# Side-chain recognition between a minibinder and outer membrane porin L

Outer membrane porin L is a β-barrel protein of the Enterobacteriaceae. Its binding site here consists mostly of β-strands, on which basic side chains lie among aromatic and aliphatic patches.

Target sequence: MYLDVNYKFVPWFNLTVRNRYNHNNYSSTDLSGELDNNDTYEIGTYWNFKITDKFSYTFEPHYFMRVNDFNSSNGKDHHWEITNTFRYRINENWLPYFELRWLDRNVEPYHREQNQIRIGTKYFF

Starting minibinder, 67 residues: SEEDKLKKLLKRLDKLYDKEDERRDQEPDHESFDDKEFREKGKKVITHWPTLRFIKSPLGLRIVLTN

Here is the predicted structure of the unmutated complex.
């Protein structure tokens, strides 16, 4: 479940603020001793820039908080996420994208940084 | 040991994060410029195909295919 609020400042820049809440249940044979459920809250922003008629860029700083219910204990974690997304519209139906993502995951007392590259595509029909 | 228990916990959290990333990859994106243009033309939004994710951390490089 999420709520997005979008505001268009100028024809080449808009901003979306997203608030999301999920309750997830992971009960299964393989996960019964590992994960039970969690509650995840996300607040994030999407800073959209239209660079050309076909090329756009989005800057996405996000923050996540989780309360995990493991069978042995409750765990809390949080992380920061910064994503840079590049989209190129090849034609009216095909929109490949490329993402560079940095994460700083904190599970007290430990913290871990990650860098990710994601390649994907969207199709419109 | 205490360190082994922590490593097991972190592995379990990585599985959780991977499932959440997979879910996010399948959800409708926020409204970008391209999405707005196509929505106004009445086109249906987006079939995501499998994506390829490369993950680098202090623990090494991991490659994940999400559907």
């Amino acid at each position: 479940m999420y709520l997005d609020v979008n505001y268009k400042f100028v024809p080449w820049f808009n901003l979306t603020v997203r608030n999301r809440y999920n309750h997830n249940n992971y009960s299964s044979t393989d996960l019964s001793g590992e994960l039970d459920n969690n509650d995840t809250y996300e607040i994030g922003t999407y800073w959209n820039f239209k660079i050309t008629d076909k090329f756009s860029y989005t800057f996405e700083p996000h923050y996540f908080m989780r309360v995990n219910d493991f069978n042995s204990s409750n765990g809390k974690d949080h992380h920061w996420e910064i994503t840079n997304t590049f989209r190129y519209r090849i034609n009216e139906n095909w929109l490949p994208y490329f993402e560079l993502r940095w994460l700083d995951r904190n599970v007290e007392p430990y913290h871990r940084e990650q860098n990710q590259i994601r390649i994907g595509t969207k199709y419109f029909f | 040991s205490e360190e082994d228990k922590l490593k097991k916990l972190l592995k379990r959290l990585d599985k959780l994060y991977d499932k959440e990333d997979e879910r996010r990859d399948q959800e409708p994106d926020h409204e970008s410029f391209d999405d707005k243009e196509f929505r106004e033309k009445g086109k249906k939004v987006i079939t995501h195909w499998p994506t390829l994710r490369f993950i680098k951390s202090p623990l090494g490089l991991r490659i994940v295919l999400t559907n």

The binder meets the site with two helices, the loop between them, and a strand that pairs with the target's last strand. All structures and binding changes described here come from computation, with no laboratory measurement. The variants form a ranked series, in which each step is compared with the working design, the best variant up to that point.

## Step 1: D25Y

The predicted consequence of D25Y for complex formation is essentially nil. In the first helix, the aspartate forms a salt bridge with target R118. Tyrosine instead lies against R118 and hydrogen-bonds to target E99 and R101, apparently an even exchange. D25 stays.

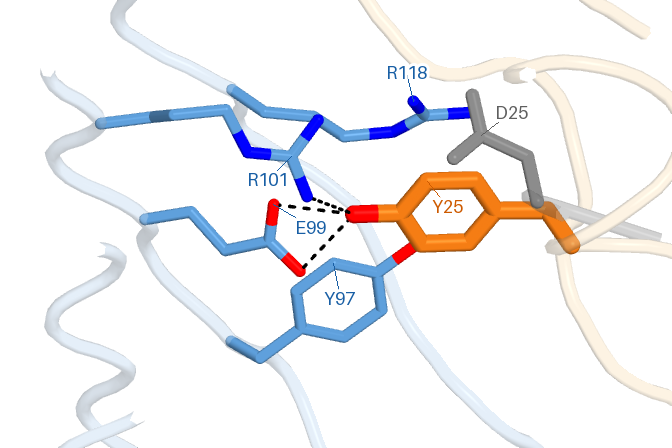
D25Y near target Y97, E99, R101 and R118, with the old side chain in gray, the new one in orange and target residues in blue. Throughout, dashed lines are the polar contacts of just the one model drawn; only those that persist from model to model count as bonds in the text.

## Step 2: L13Q + I46V

L13Q + I46V appears inconsequential for modelled binding. In the first helix, glutamine keeps the leucine's contact with target V107 but trades target F70 for a hydrogen bond to target D77. In the strand, position 46 goes from a backbone hydrogen bond with target Y123 to packing against target K122 and F124. Neither mutation is kept.

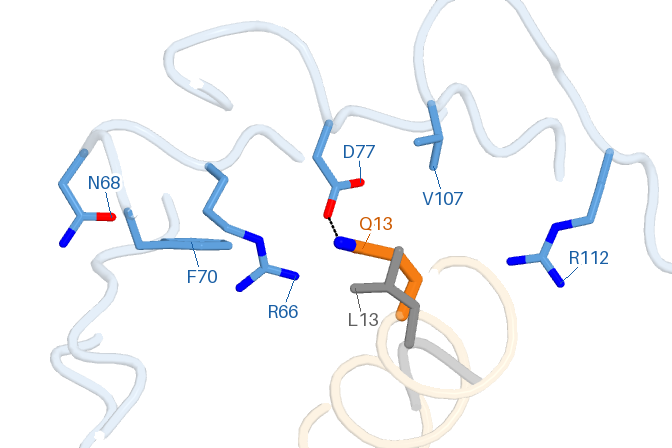
L13Q among target R66, N68, F70, D77, V107 and R112.

## Step 3: H30K

With H30K, predicted binding is much the same. The loop histidine rests on target Y46 and hydrogen-bonds to target N48, whereas lysine finds no lasting partner. Nearby, binder E27 gains a salt bridge to target R18 and binder D29 loses one to target K122. The contacts do not clearly explain the tolerance, and H30 stays.

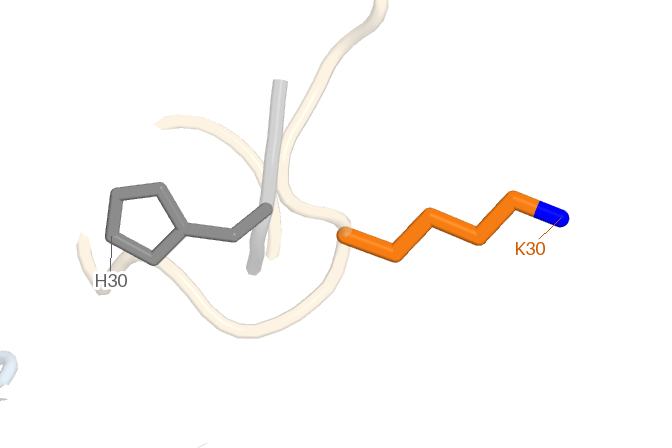
H30K, with the old binder laid onto the new pose and no target residue near enough to draw.

## Step 4: F38A

The effect of F38A on computed binding is positive. In the second helix, phenylalanine touches target R89, E92 and F124. Alanine keeps only F124, while binder H30 picks up target T16. Since a smaller side chain does better, the ring may have fitted awkwardly beside the charged residues. F38A enters the working design.

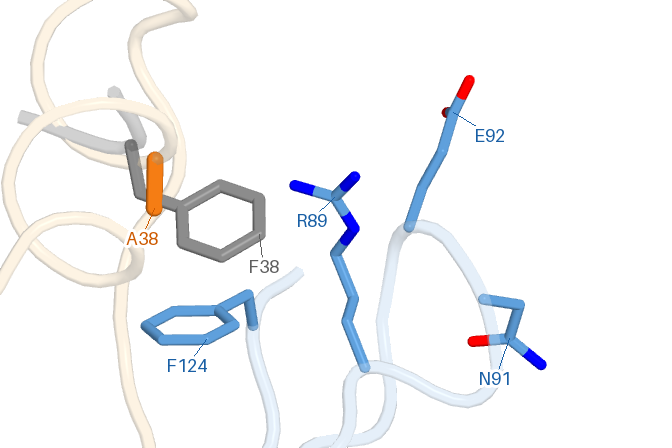
F38A beside target R89, N91, E92 and F124.

## Step 5: L10Y

For complex formation, L10Y brings a predicted gain. This first-helix position moves from target R112 to target Y110, and the binder shifts its pose. Binder L13 now also reaches Y110, and binder D14 hydrogen-bonds to it, while binder R23 and R24 lose contact with target N22 and F64, respectively. Packing between the two tyrosine rings plausibly seats the helix better. The mutation is carried forward.

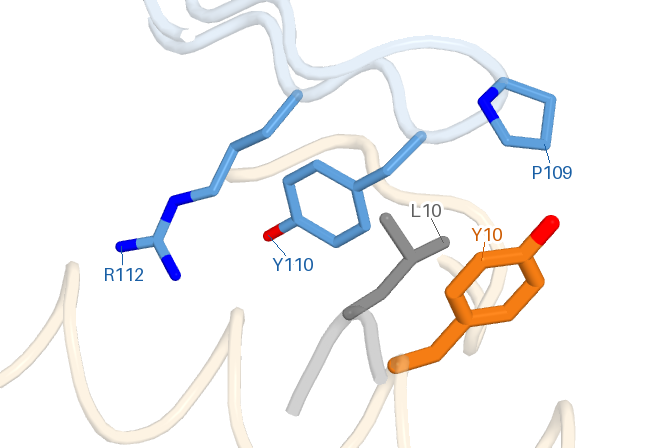
L10Y with target P109, Y110 and R112.

## Step 6: Y17F + E20R

Y17F + E20R appears to matter little for predicted binding. Both lie in the first helix. Without its hydroxyl, residue 17 loses a hydrogen bond to target D77, but the ring remains against target R105, Y110 and R112. Reversing the charge at position 20 removes a salt bridge with target R66, and the arginine only grazes target N24 and R105. Neither polar link seems essential, and the pair is set aside.

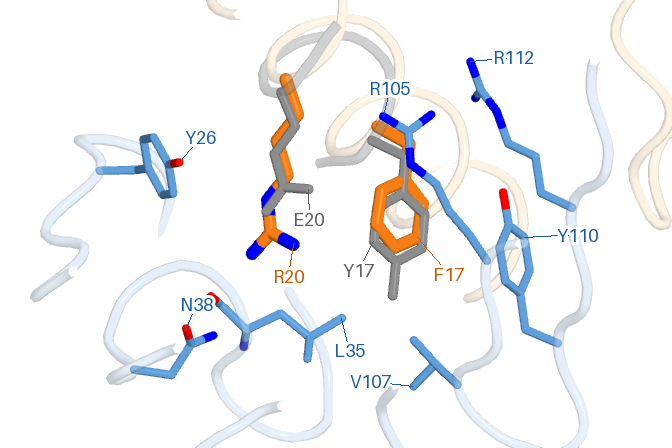
Y17F + E20R amid target Y26, L35, N38, R105, V107, Y110 and R112.

## Step 7: L13Y

In the case of L13Y, modelled binding improves. Leucine contacts target F70 and Y110, whereas tyrosine leaves F70 and spans target L35, V107 and Y110. Along the same helix, binder L16 gains target L31, and binder R12 exchanges a salt bridge with target D36 for a hydrogen bond to the backbone of target S32. The broad ring probably covers this largely nonpolar patch more fully. L13Y joins the working design.

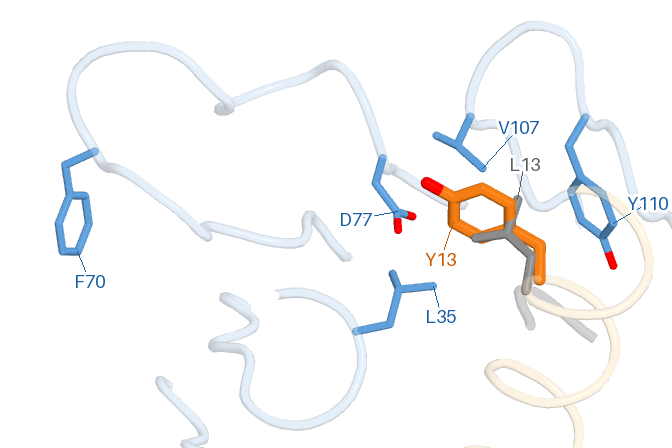
L13Y surrounded by target L35, F70, D77, V107 and Y110.

## Step 8: Y13Q + S32D

The expected effect of Y13Q + S32D on binding is strongly negative. Glutamine retains target V107 and hydrogen-bonds to target R112, but gives up target L35 and Y110. In the binder's loop, aspartate replaces the serine's hydrogen bond to target N48 with salt bridges to target R87 and K122. The pose moves, separating binder Y10 from target P109 and breaking the hydrogen bond from binder D14 to target Y110.

Losing the ring is a likely contributor. However, glutamine was tolerated in place of leucine in step 2, and S32D is not tested alone, so the blame cannot be apportioned. Both mutations are dropped.

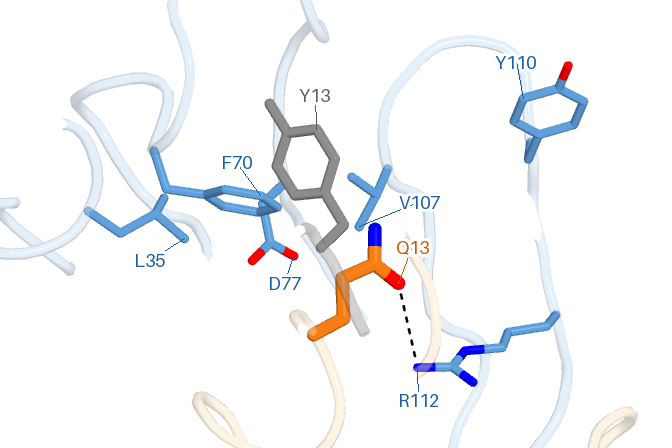
Y13Q with target L35, F70, D77, V107, Y110 and R112.

## Step 9: F33L

For F33L, the computed consequence for complex formation is a loss. From the second helix, phenylalanine nestles against target W12, N48, F49 and K50, while leucine merely brushes target N14. Hydrophobicity alone seems insufficient here, and the surface probably needs the reach and flat face of a ring. F33 stays.

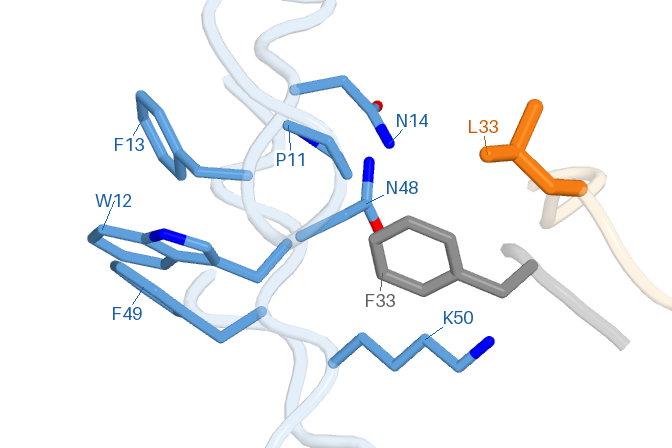
F33L facing target P11, W12, F13, N14, N48, F49 and K50.

## Step 10: W49F + P50S

W49F + P50S appears beneficial to predicted binding. In the strand, tryptophan touches target Y97 and R118, and phenylalanine keeps only R118. Serine preserves the proline's backbone hydrogen bond with target I119, though not its packing there. Binder T47 gains a hydrogen bond to the backbone of target T121, while binder H30, S32 and D35 lose contacts with target R87.

Proline lacks an amide hydrogen and suits β-strands poorly, so its removal may ease pairing, but the smaller ring could equally contribute. Both mutations are carried forward.

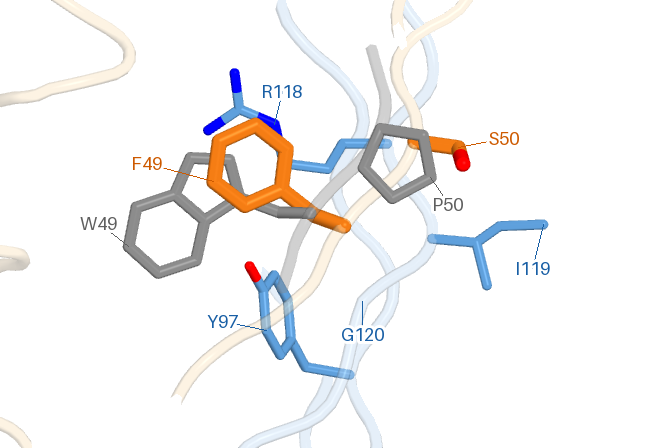
W49F + P50S alongside target Y97, R118, I119 and G120.

## Step 11: A38Q

As for A38Q, computed binding is practically unaffected. Glutamine rests on target F124 as alanine does. The contacts with target R87 return, and binder K43 loses its hydrogen bond to the backbone of target E92. Read with step 4, this suggests that the position accepts a small or flexible side chain more readily than a rigid ring. A38 stays.

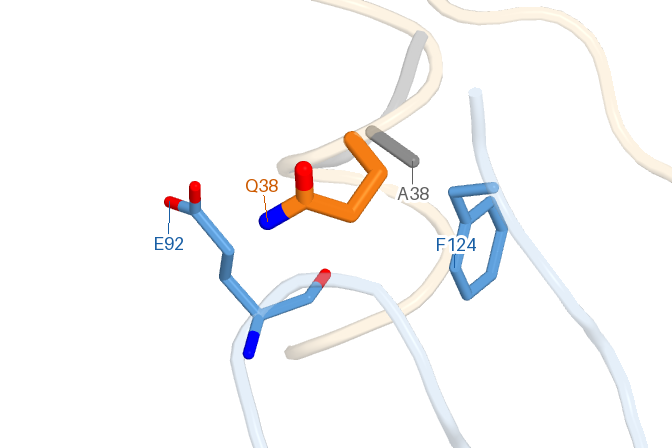
A38Q next to target E92 and F124.

## Step 12: D35E

The effect of D35E on modelled binding is neutral. This second-helix aspartate forms a salt bridge with target K122. The longer glutamate keeps it, adds another with target R87 and touches target L95 and F124, while binder T47 loses its bond to target T121. Added contacts evidently need not yield a net gain, and D35 is retained.

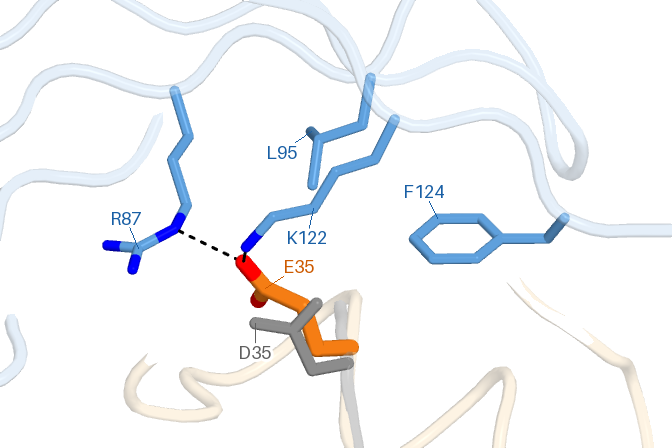
D35E among target R87, L95, K122 and F124.

## Step 13: L52Y

L52Y makes no appreciable difference to predicted complex formation. Either residue pairs with target I117 through the backbone, an interaction that presumably depends little on which of these side chains the strand carries. L52 stays.

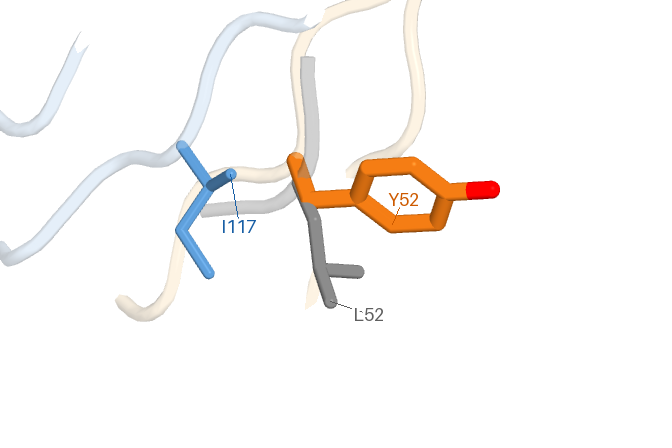
L52Y opposite target I117.

## Step 14: L6I + K56R

L6I + K56R appears immaterial to computed binding. Early in the first helix, leucine only skims target P109, and isoleucine makes no persistent contact. In the strand, arginine preserves both the lysine's charge and its backbone hydrogen bond with target E113. Neither conservative mutation is adopted.

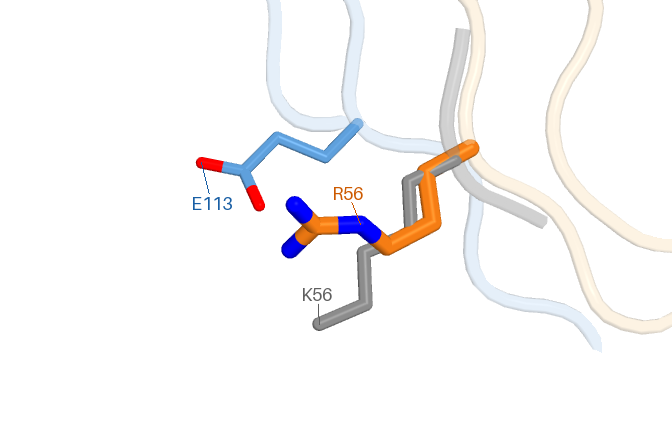
K56R beside target E113.

## Step 15: Y17F

With Y17F alone, binding is predicted to hold steady. Both rings lie against target R105, V107, Y110 and R112. The tyrosine makes no steady hydrogen bond to the target in the working design, so its hydroxyl seems dispensable, in agreement with step 6. Y17 remains.

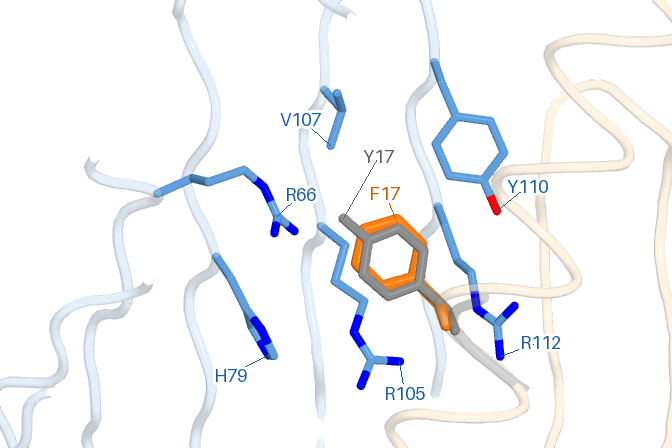
Y17F with target R66, H79, R105, V107, Y110 and R112.

## Step 16: F54Q

The expected effect of F54Q on binding is neutral. The strand keeps its backbone hydrogen bond with target N115, and glutamine adds a side-chain bond to the same residue. As at position 52, the backbone seems to do the work. The mutation is not kept.

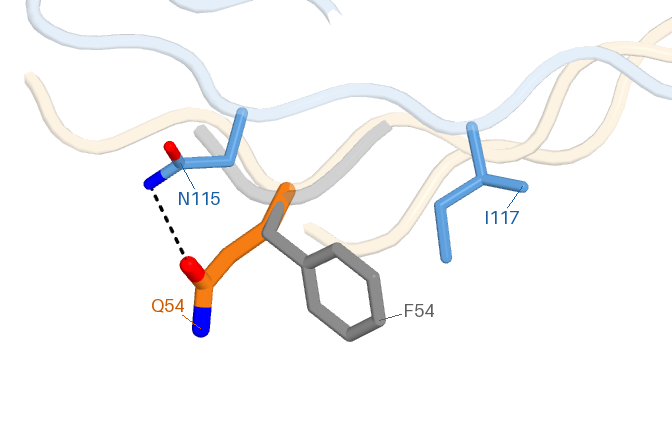
F54Q near target N115 and I117.

## The resulting design

The best variant is the working design from step 10, which carries L10Y + L13Y + F38A + W49F + P50S. Its predicted binding is far better than that of the start, and its interface is modelled with confidence.

Final sequence: SEEDKLKKLYKRYDKLYDKEDERRDQEPDHESFDDKEAREKGKKVITHFSTLRFIKSPLGLRIVLTN

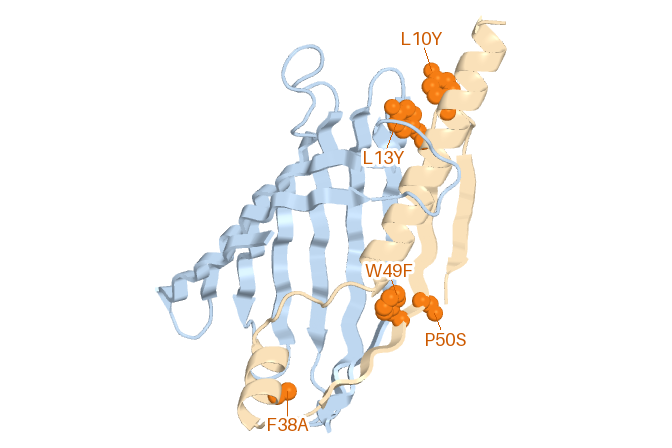
The whole final complex, with the target in pale blue, the binder in pale orange and side chains that differ from the start as orange spheres.

## What the target wants from a binder

The predictions favor aromatic residues along the binder's first helix: tyrosines at 10 and 13, and tyrosine or phenylalanine at 17, gathered around target V107, P109 and Y110. They also favor phenylalanine at 33, against target W12 and F49. Acidic side chains complement the basic surface, with binder D14, D18 and D21 meeting target R112, and binder D29 and D35 meeting target K122, although individual salt bridges can be exchanged at little predicted cost.

Binder residues 44 to 56 pair through the backbone with the target strand from F125 to E113. Phenylalanine at 49 together with serine at 50 is preferred to tryptophan and proline, while positions 52, 54 and 56 tolerate the substitutions tried. The predictions argue against phenylalanine at 38, where alanine or glutamine serves, against leucine at 33, and most strongly against glutamine at 13 combined with aspartate at 32.